The target is the ATP-dependent Clp protease adaptor ClpS from a Bacteroidales bacterium.

Target sequence: MKTSPKKQENIHISNRTEHCLILHNDSKNTFEFIIESLVDLCHHDPYQASQCALIAHYKGKCDIKKGMLEDLELLVKSFNKRGIVVTIE

Starting antibody Fv, numbered sequentially along each chain: VH: EVQLLESGGGLVQPGGSLRLSCAASGFTLSSYSMSWVRQAPGKGLEWVSTISGGLGSTYDAESVKGRFTISRDNSKNTLYLQMNSLRAEDTAVYYCAKVAVGSPRYAGDNLDFPWGQGTLVTVSS VL: QSALTQPRSVSGSPGQSVTISCTGTRSDPLLFVLASWYQQHPGKAPKVIIYDVSRRPSGVPDRFSGSKSGNTASLTISGLQAEDEADYYCSALEGNKTLFGGGTKVTVL

All structures and binding changes described here are computed predictions, not experimental observations.

The first trial mutates heavy-chain glycine 53 to phenylalanine, where the glycine only grazes target Asp45 and Gln48. Computed binding goes down, and the starting antibody remains the working design. The variant cannot be placed reliably, so crowding by the ring is only a possible explanation.

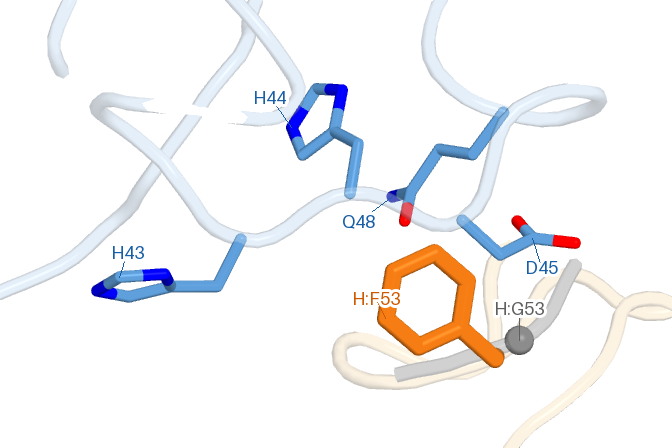
Heavy-chain glycine 53 to phenylalanine, laid onto the earlier pose, with the old residue gray, the new orange, and target His43, His44, Asp45 and Gln48 blue. In every panel, a dashed line is a polar contact in that particular model; the text goes by what most predictions agree on, which may be fewer bonds.

The second trial pairs heavy-chain glycine 54 to asparagine with light-chain asparagine 96 to glutamate. The glycine has no persistent partner, while the light-chain asparagine brushes target Gln51 and Ile55. The pair is predicted to stabilize the complex and is carried forward. Heavy-chain Asn54 hydrogen-bonds to the backbone of target Cys42 and, through its own backbone, to Gln48, while light-chain Glu96 rests against target Ile55. Either mutation could account for the gain.

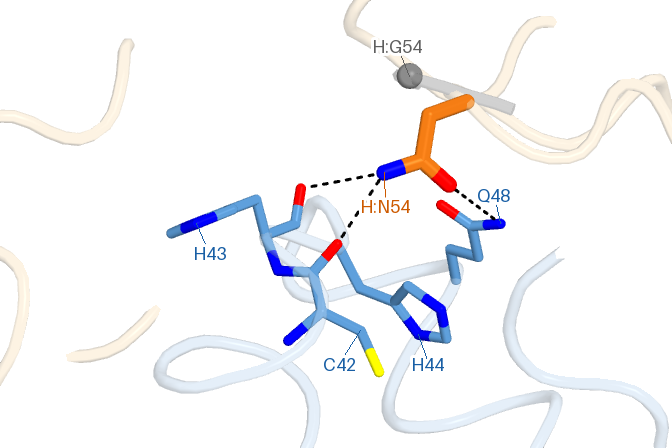
Heavy-chain glycine 54 to asparagine, with target Cys42, His43, His44 and Gln48.

Next come heavy-chain serine 52 to leucine and tyrosine 106 to lysine. The serine lies against target Gln48, and the tyrosine skims Glu36 and Asp40. Computed binding holds roughly level, and neither is kept. The leucine adds contact with target Tyr47, but the lysine finds no regular partner and some light-chain packing is lost, so the effects may cancel.

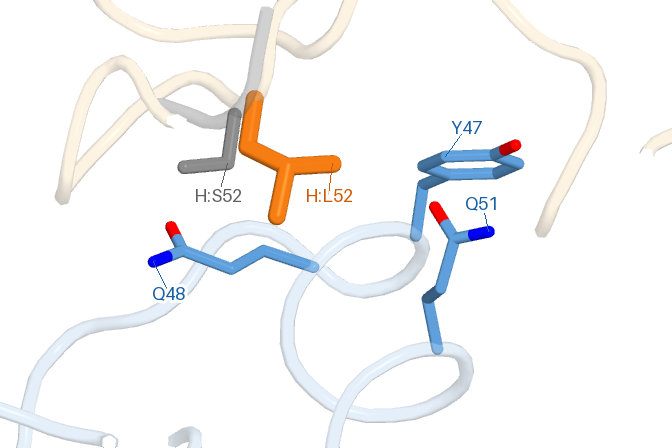
Heavy-chain serine 52 to leucine, with target Tyr47, Gln48 and Gln51.

The fourth trial combines heavy-chain tyrosine 59 to proline with light-chain leucine 93 to glycine. The tyrosine contacts target Gln51 and Ile55, and the leucine Tyr47, Gln51 and Leu54. The modelled interaction gets much weaker, and both are discarded. No dependable pose emerges; losing two large side chains probably removes packing, and proline may also distort the backbone.

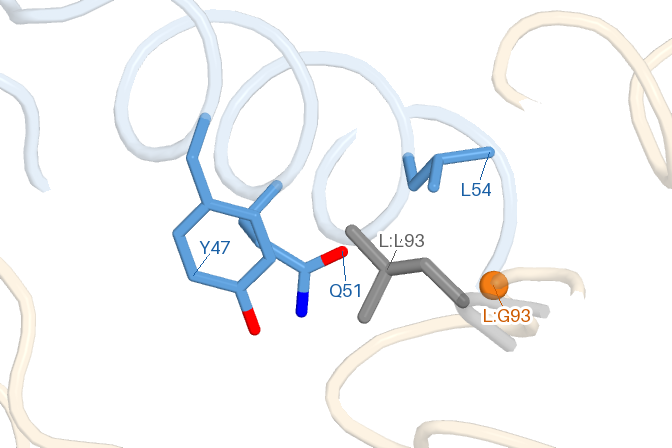
Light-chain leucine 93 to glycine, with target Tyr47, Gln51 and Leu54.

Heavy-chain serine 52 to alanine revisits the residue beside target Gln48. Computed binding goes up, and alanine enters the working design. It keeps that contact without adding another, so the benefit may come from no longer burying a hydroxyl that lacks a hydrogen bond to the target.

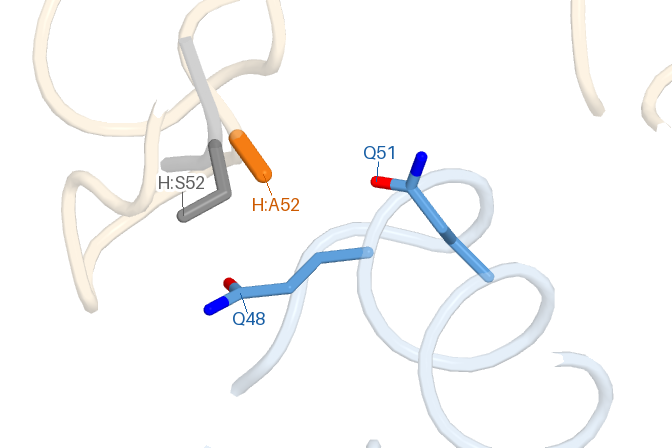
Heavy-chain serine 52 to alanine, with target Gln48 and Gln51.

The sixth trial changes heavy-chain alanine 52 to phenylalanine and asparagine 54 to arginine. The alanine touches target Gln48; the asparagine hydrogen-bonds to that residue and to the backbone of Cys42 and His43. These mutations are predicted to destabilize the complex greatly and are dropped. The antibody shifts, and neither new residue holds a contact, suggesting that the loop cannot fit this much combined bulk against the target.

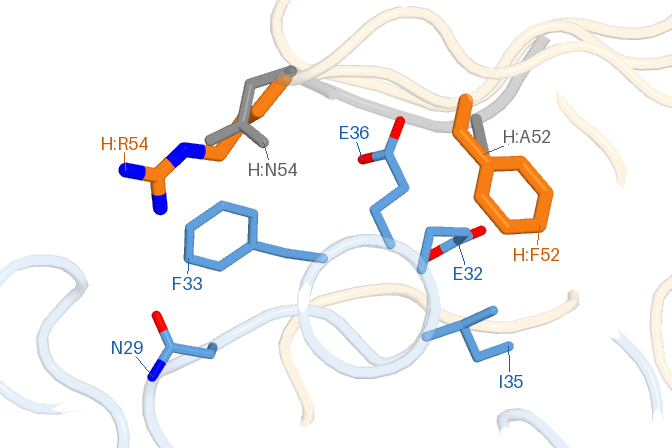
Heavy-chain alanine 52 to phenylalanine and asparagine 54 to arginine, with the old binder laid onto the new pose beside target Asn29, Glu32, Phe33, Ile35 and Glu36.

Light-chain leucine 93 to glutamine puts an amide where the leucine meets target Tyr47, Gln51 and Leu54. Computed binding goes down sharply, so leucine stays. The glutamine hydrogen-bonds to target Gln51 and still touches Leu54 but loses Tyr47, while heavy-chain Asn54 also loses hydrogen bonds. New polar contacts apparently cannot replace nonpolar packing against the aromatic ring.

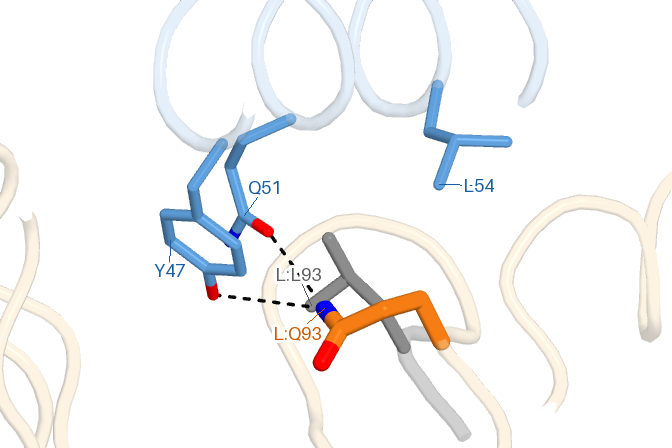
Light-chain leucine 93 to glutamine, with target Tyr47, Gln51 and Leu54.

The eighth trial, light-chain glycine 95 to proline, replaces a residue whose backbone hydrogen-bonds to target Gln51. The modelled interaction gets stronger, and proline is retained. Its ring nestles against target Leu54, Ile55 and Tyr58. Covering this hydrophobic helical face, and perhaps stiffening the loop, seems to outweigh the hydrogen bonds lost here and in the heavy chain.

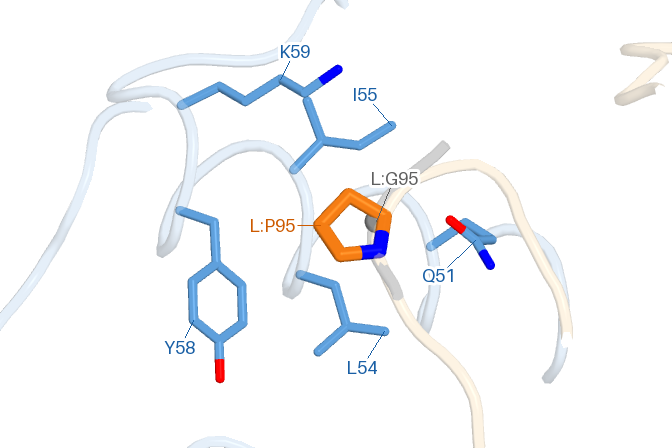
Light-chain glycine 95 to proline, with target Gln51, Leu54, Ile55, Tyr58 and Lys59.

Heavy-chain tyrosine 59 to histidine is then tried with light-chain aspartate 28 to methionine. The tyrosine touches target Tyr47 and Gln51 and hydrogen-bonds to Gln48; the aspartate touches and hydrogen-bonds to target Tyr58. Predicted stability hardly moves, and the working design stands. The histidine hydrogen-bonds to target Tyr47 and stays against Gln51, while the methionine keeps only the packing with Tyr58, plausibly an even exchange overall.

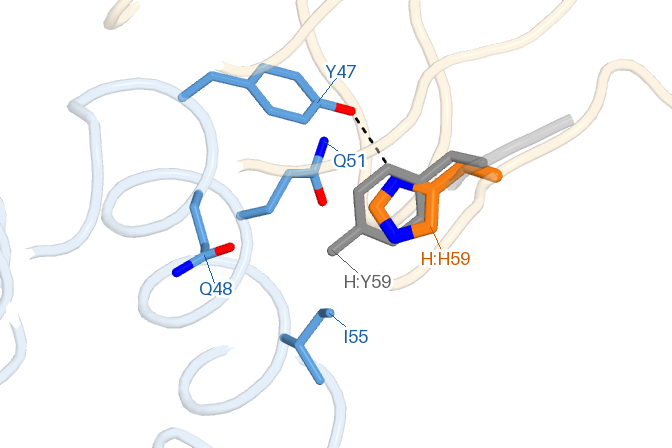
Heavy-chain tyrosine 59 to histidine, with target Tyr47, Gln48, Gln51 and Ile55.

The tenth trial takes light-chain proline 95 to asparagine, at the contact with target Leu54, Ile55 and Tyr58. A far weaker modelled interaction results, and proline remains. The asparagine reaches target Tyr58 and Lys59 but leaves both aliphatic residues, supporting the idea that this patch favors nonpolar cover.

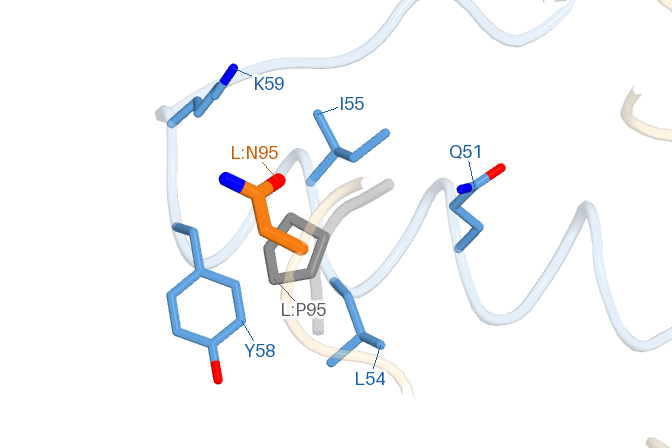
Light-chain proline 95 to asparagine, with target Gln51, Leu54, Ile55, Tyr58 and Lys59.

Heavy-chain serine 33 to arginine and serine 103 to leucine follow. The first serine hydrogen-bonds to target Asp45 and touches Tyr47; the second touches Pro46. Computed binding goes down, and both are set aside. The arginine hydrogen-bonds to target Gln51 but holds Asp45 only through its backbone, while the leucine adds contacts with Ile35 and Ser50. Losing the serine's hydrogen bond and the contact between heavy-chain Thr50 and target Tyr47 may outweigh these additions, though neither mutation is isolated.

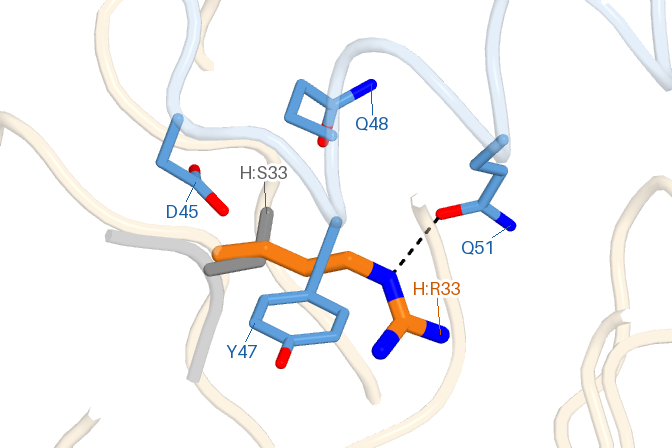
Heavy-chain serine 33 to arginine, with the old binder laid onto the new pose beside target Asp45, Tyr47, Gln48 and Gln51.

The twelfth trial mutates heavy-chain serine 103 to arginine and proline 104 to arginine, at contacts with target Pro46 and Glu36 respectively. The modelled interaction is about as strong as before, and neither is adopted. The first arginine merely skirts target Val39 and Pro46, and the second Glu32, so the added charge seems to find no firm acidic partner.

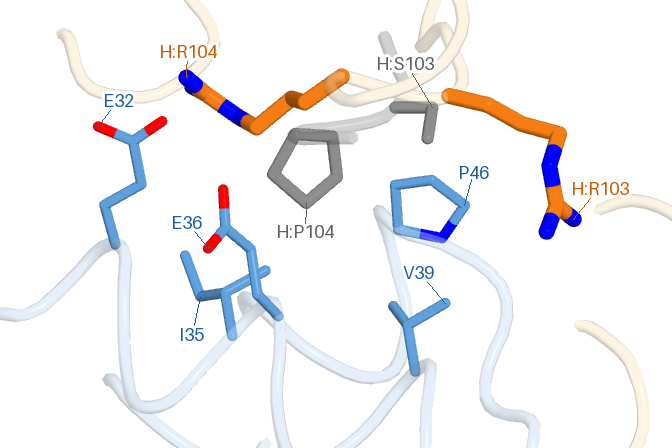
Heavy-chain serine 103 and proline 104 each to arginine, with target Glu32, Ile35, Glu36, Val39 and Pro46.

Light-chain leucine 30 to alanine shortens a side chain touching target Phe31, His57 and Tyr58. Computed binding is essentially unchanged, and leucine is kept. The alanine still meets target Phe31 and Tyr58, which suggests that reaching His57 contributes little.

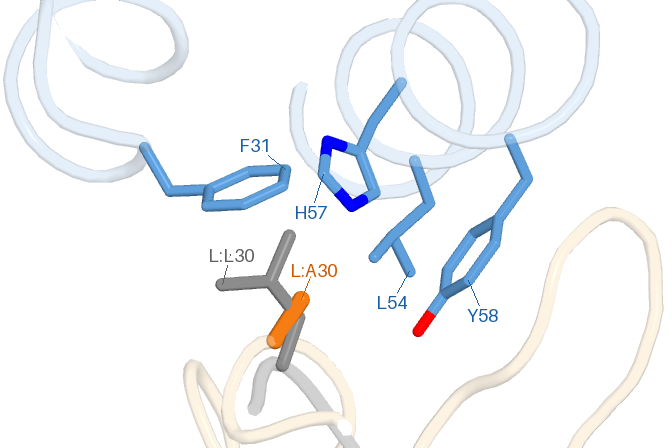
Light-chain leucine 30 to alanine, with target Phe31, Leu54, His57 and Tyr58.

In the fourteenth trial, heavy-chain leucine 55 to glutamate accompanies valine 101 to methionine. The leucine adjoins target His44 and Gln48, and the valine Pro46 and Tyr47. The pair is predicted to leave stability much the same and is not retained. The methionine preserves the valine's contacts, while the glutamate only brushes target His44 and Lys65, perhaps from a tolerant edge of the interface.

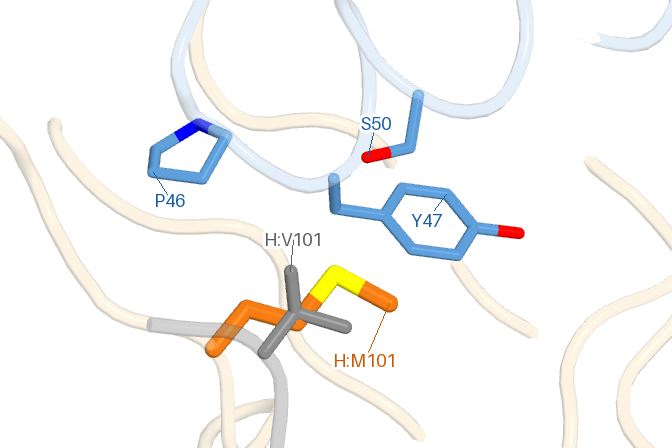
Heavy-chain valine 101 to methionine, with target Pro46, Tyr47 and Ser50.

Heavy-chain alanine 52 to asparagine alters a residue now touching target Tyr47 and Gln48. Little happens to computed binding, so alanine stays. The asparagine keeps target Gln48 and trades Tyr47 for a hydrogen bond to Gln51, which may offset the cost of burying a polar group.

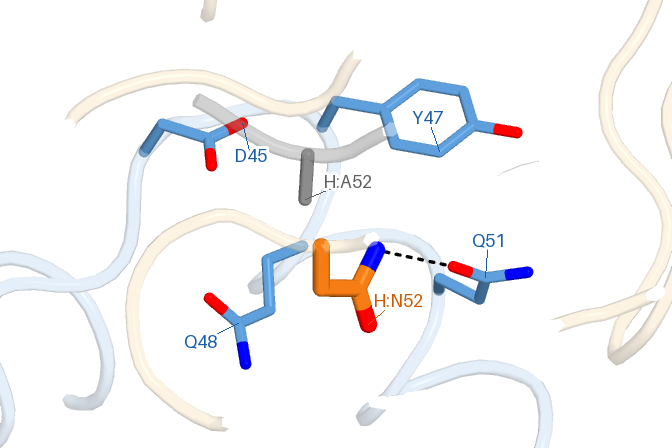
Heavy-chain alanine 52 to asparagine, with target Asp45, Tyr47, Gln48 and Gln51.

The sixteenth trial, light-chain valine 33 to isoleucine, enlarges a residue beside target Phe31. The modelled interaction scarcely changes, and valine remains. The isoleucine meets the same ring while light-chain Leu34 loses it, so the packing is probably just redistributed.

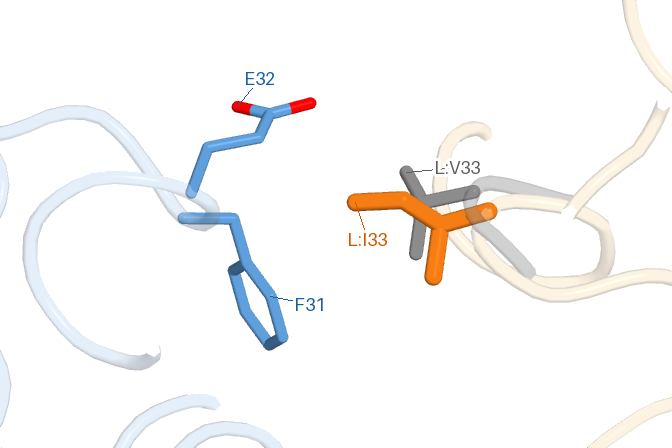
Light-chain valine 33 to isoleucine, with target Phe31 and Glu32.

Light-chain threonine 98 to isoleucine modifies a glancing contact with target Tyr47. Computed binding stays about level, and the mutation is left out. The isoleucine engages that ring more fully, but light-chain contacts with target Phe31 and Ile55 lapse elsewhere, possibly cancelling the gain.

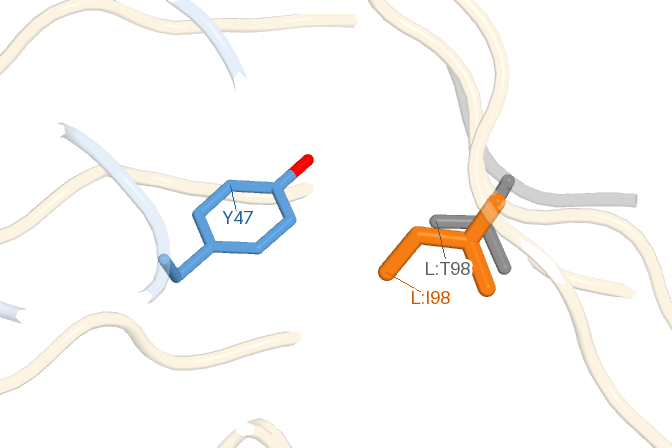
Light-chain threonine 98 to isoleucine, with target Tyr47.

The eighteenth trial joins heavy-chain serine 57 to asparagine with leucine 111 to glutamate. The serine hydrogen-bonds to target Gln48, and the leucine has no lasting contact with the target. Together they are predicted to stabilize the complex, and both are kept. The asparagine only grazes target Gln48 and the glutamate has no regular partner, so their own contacts do not explain the result. The effect may be indirect, since heavy-chain Ser33 regains a backbone hydrogen bond to target Asp45 and heavy-chain Pro104 reaches target Val39.

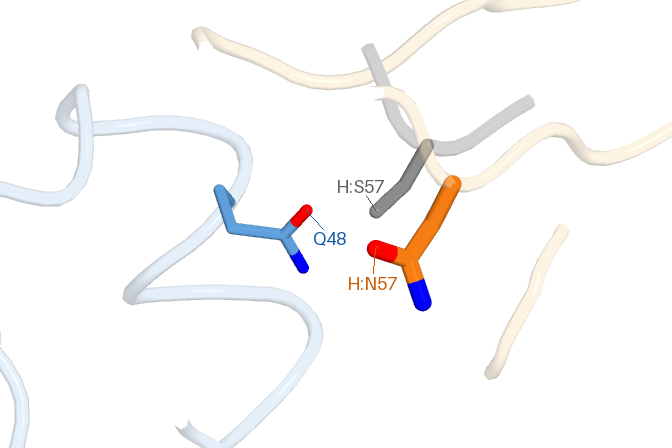
Heavy-chain serine 57 to asparagine, with target Gln48.

This working design is the best overall, with computed binding far above that of the start. It carries heavy-chain Ala52, Asn54, Asn57 and Glu111, and light-chain Pro95 and Glu96.

Final sequence: VH: EVQLLESGGGLVQPGGSLRLSCAASGFTLSSYSMSWVRQAPGKGLEWVSTIAGNLGNTYDAESVKGRFTISRDNSKNTLYLQMNSLRAEDTAVYYCAKVAVGSPRYAGDNEDFPWGQGTLVTVSS VL: QSALTQPRSVSGSPGQSVTISCTGTRSDPLLFVLASWYQQHPGKAPKVIIYDVSRRPSGVPDRFSGSKSGNTASLTISGLQAEDEADYYCSALEPEKTLFGGGTKVTVL

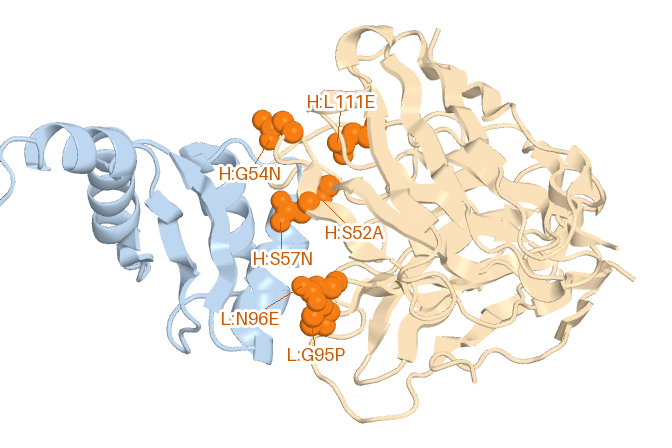
The final complex, with the target pale blue, the binder pale orange, and side chains that differ from the start as orange spheres.

The predictions favor a binder that surrounds target Tyr47 with close packing, supplied by heavy-chain Ser33, Thr50, Ala52, Tyr59, Val99 and Val101 and light-chain Leu93. They also favor nonpolar cover of target Phe31, Leu54 and Tyr58, shared among light-chain Leu30, Val33, Leu34 and Pro95. Single mutations give the clearest preferences: leucine over glutamine at light-chain 93, proline over glycine or asparagine at light-chain 95, and alanine over serine at heavy-chain 52, where asparagine does about as well as alanine.

Polar contacts border this modelled core. Heavy-chain Ser33 hydrogen-bonds to target Asp45, and the backbone at light-chain 94 and 96 to target Gln51. Salt bridges join heavy-chain Arg105 to target Asp40 and light-chain Glu96 to target Lys59, although their separate contributions are untested.

The predictions disfavor polar replacements at light-chain 93 and 95, and heavy-chain Pro59 together with light-chain Gly93. They also caution against bulky residues at heavy-chain 33 and 52 to 54, although the penalty is isolated only at position 53. An added hydrogen bond or contact does not by itself raise computed binding, particularly when it comes at the expense of existing packing.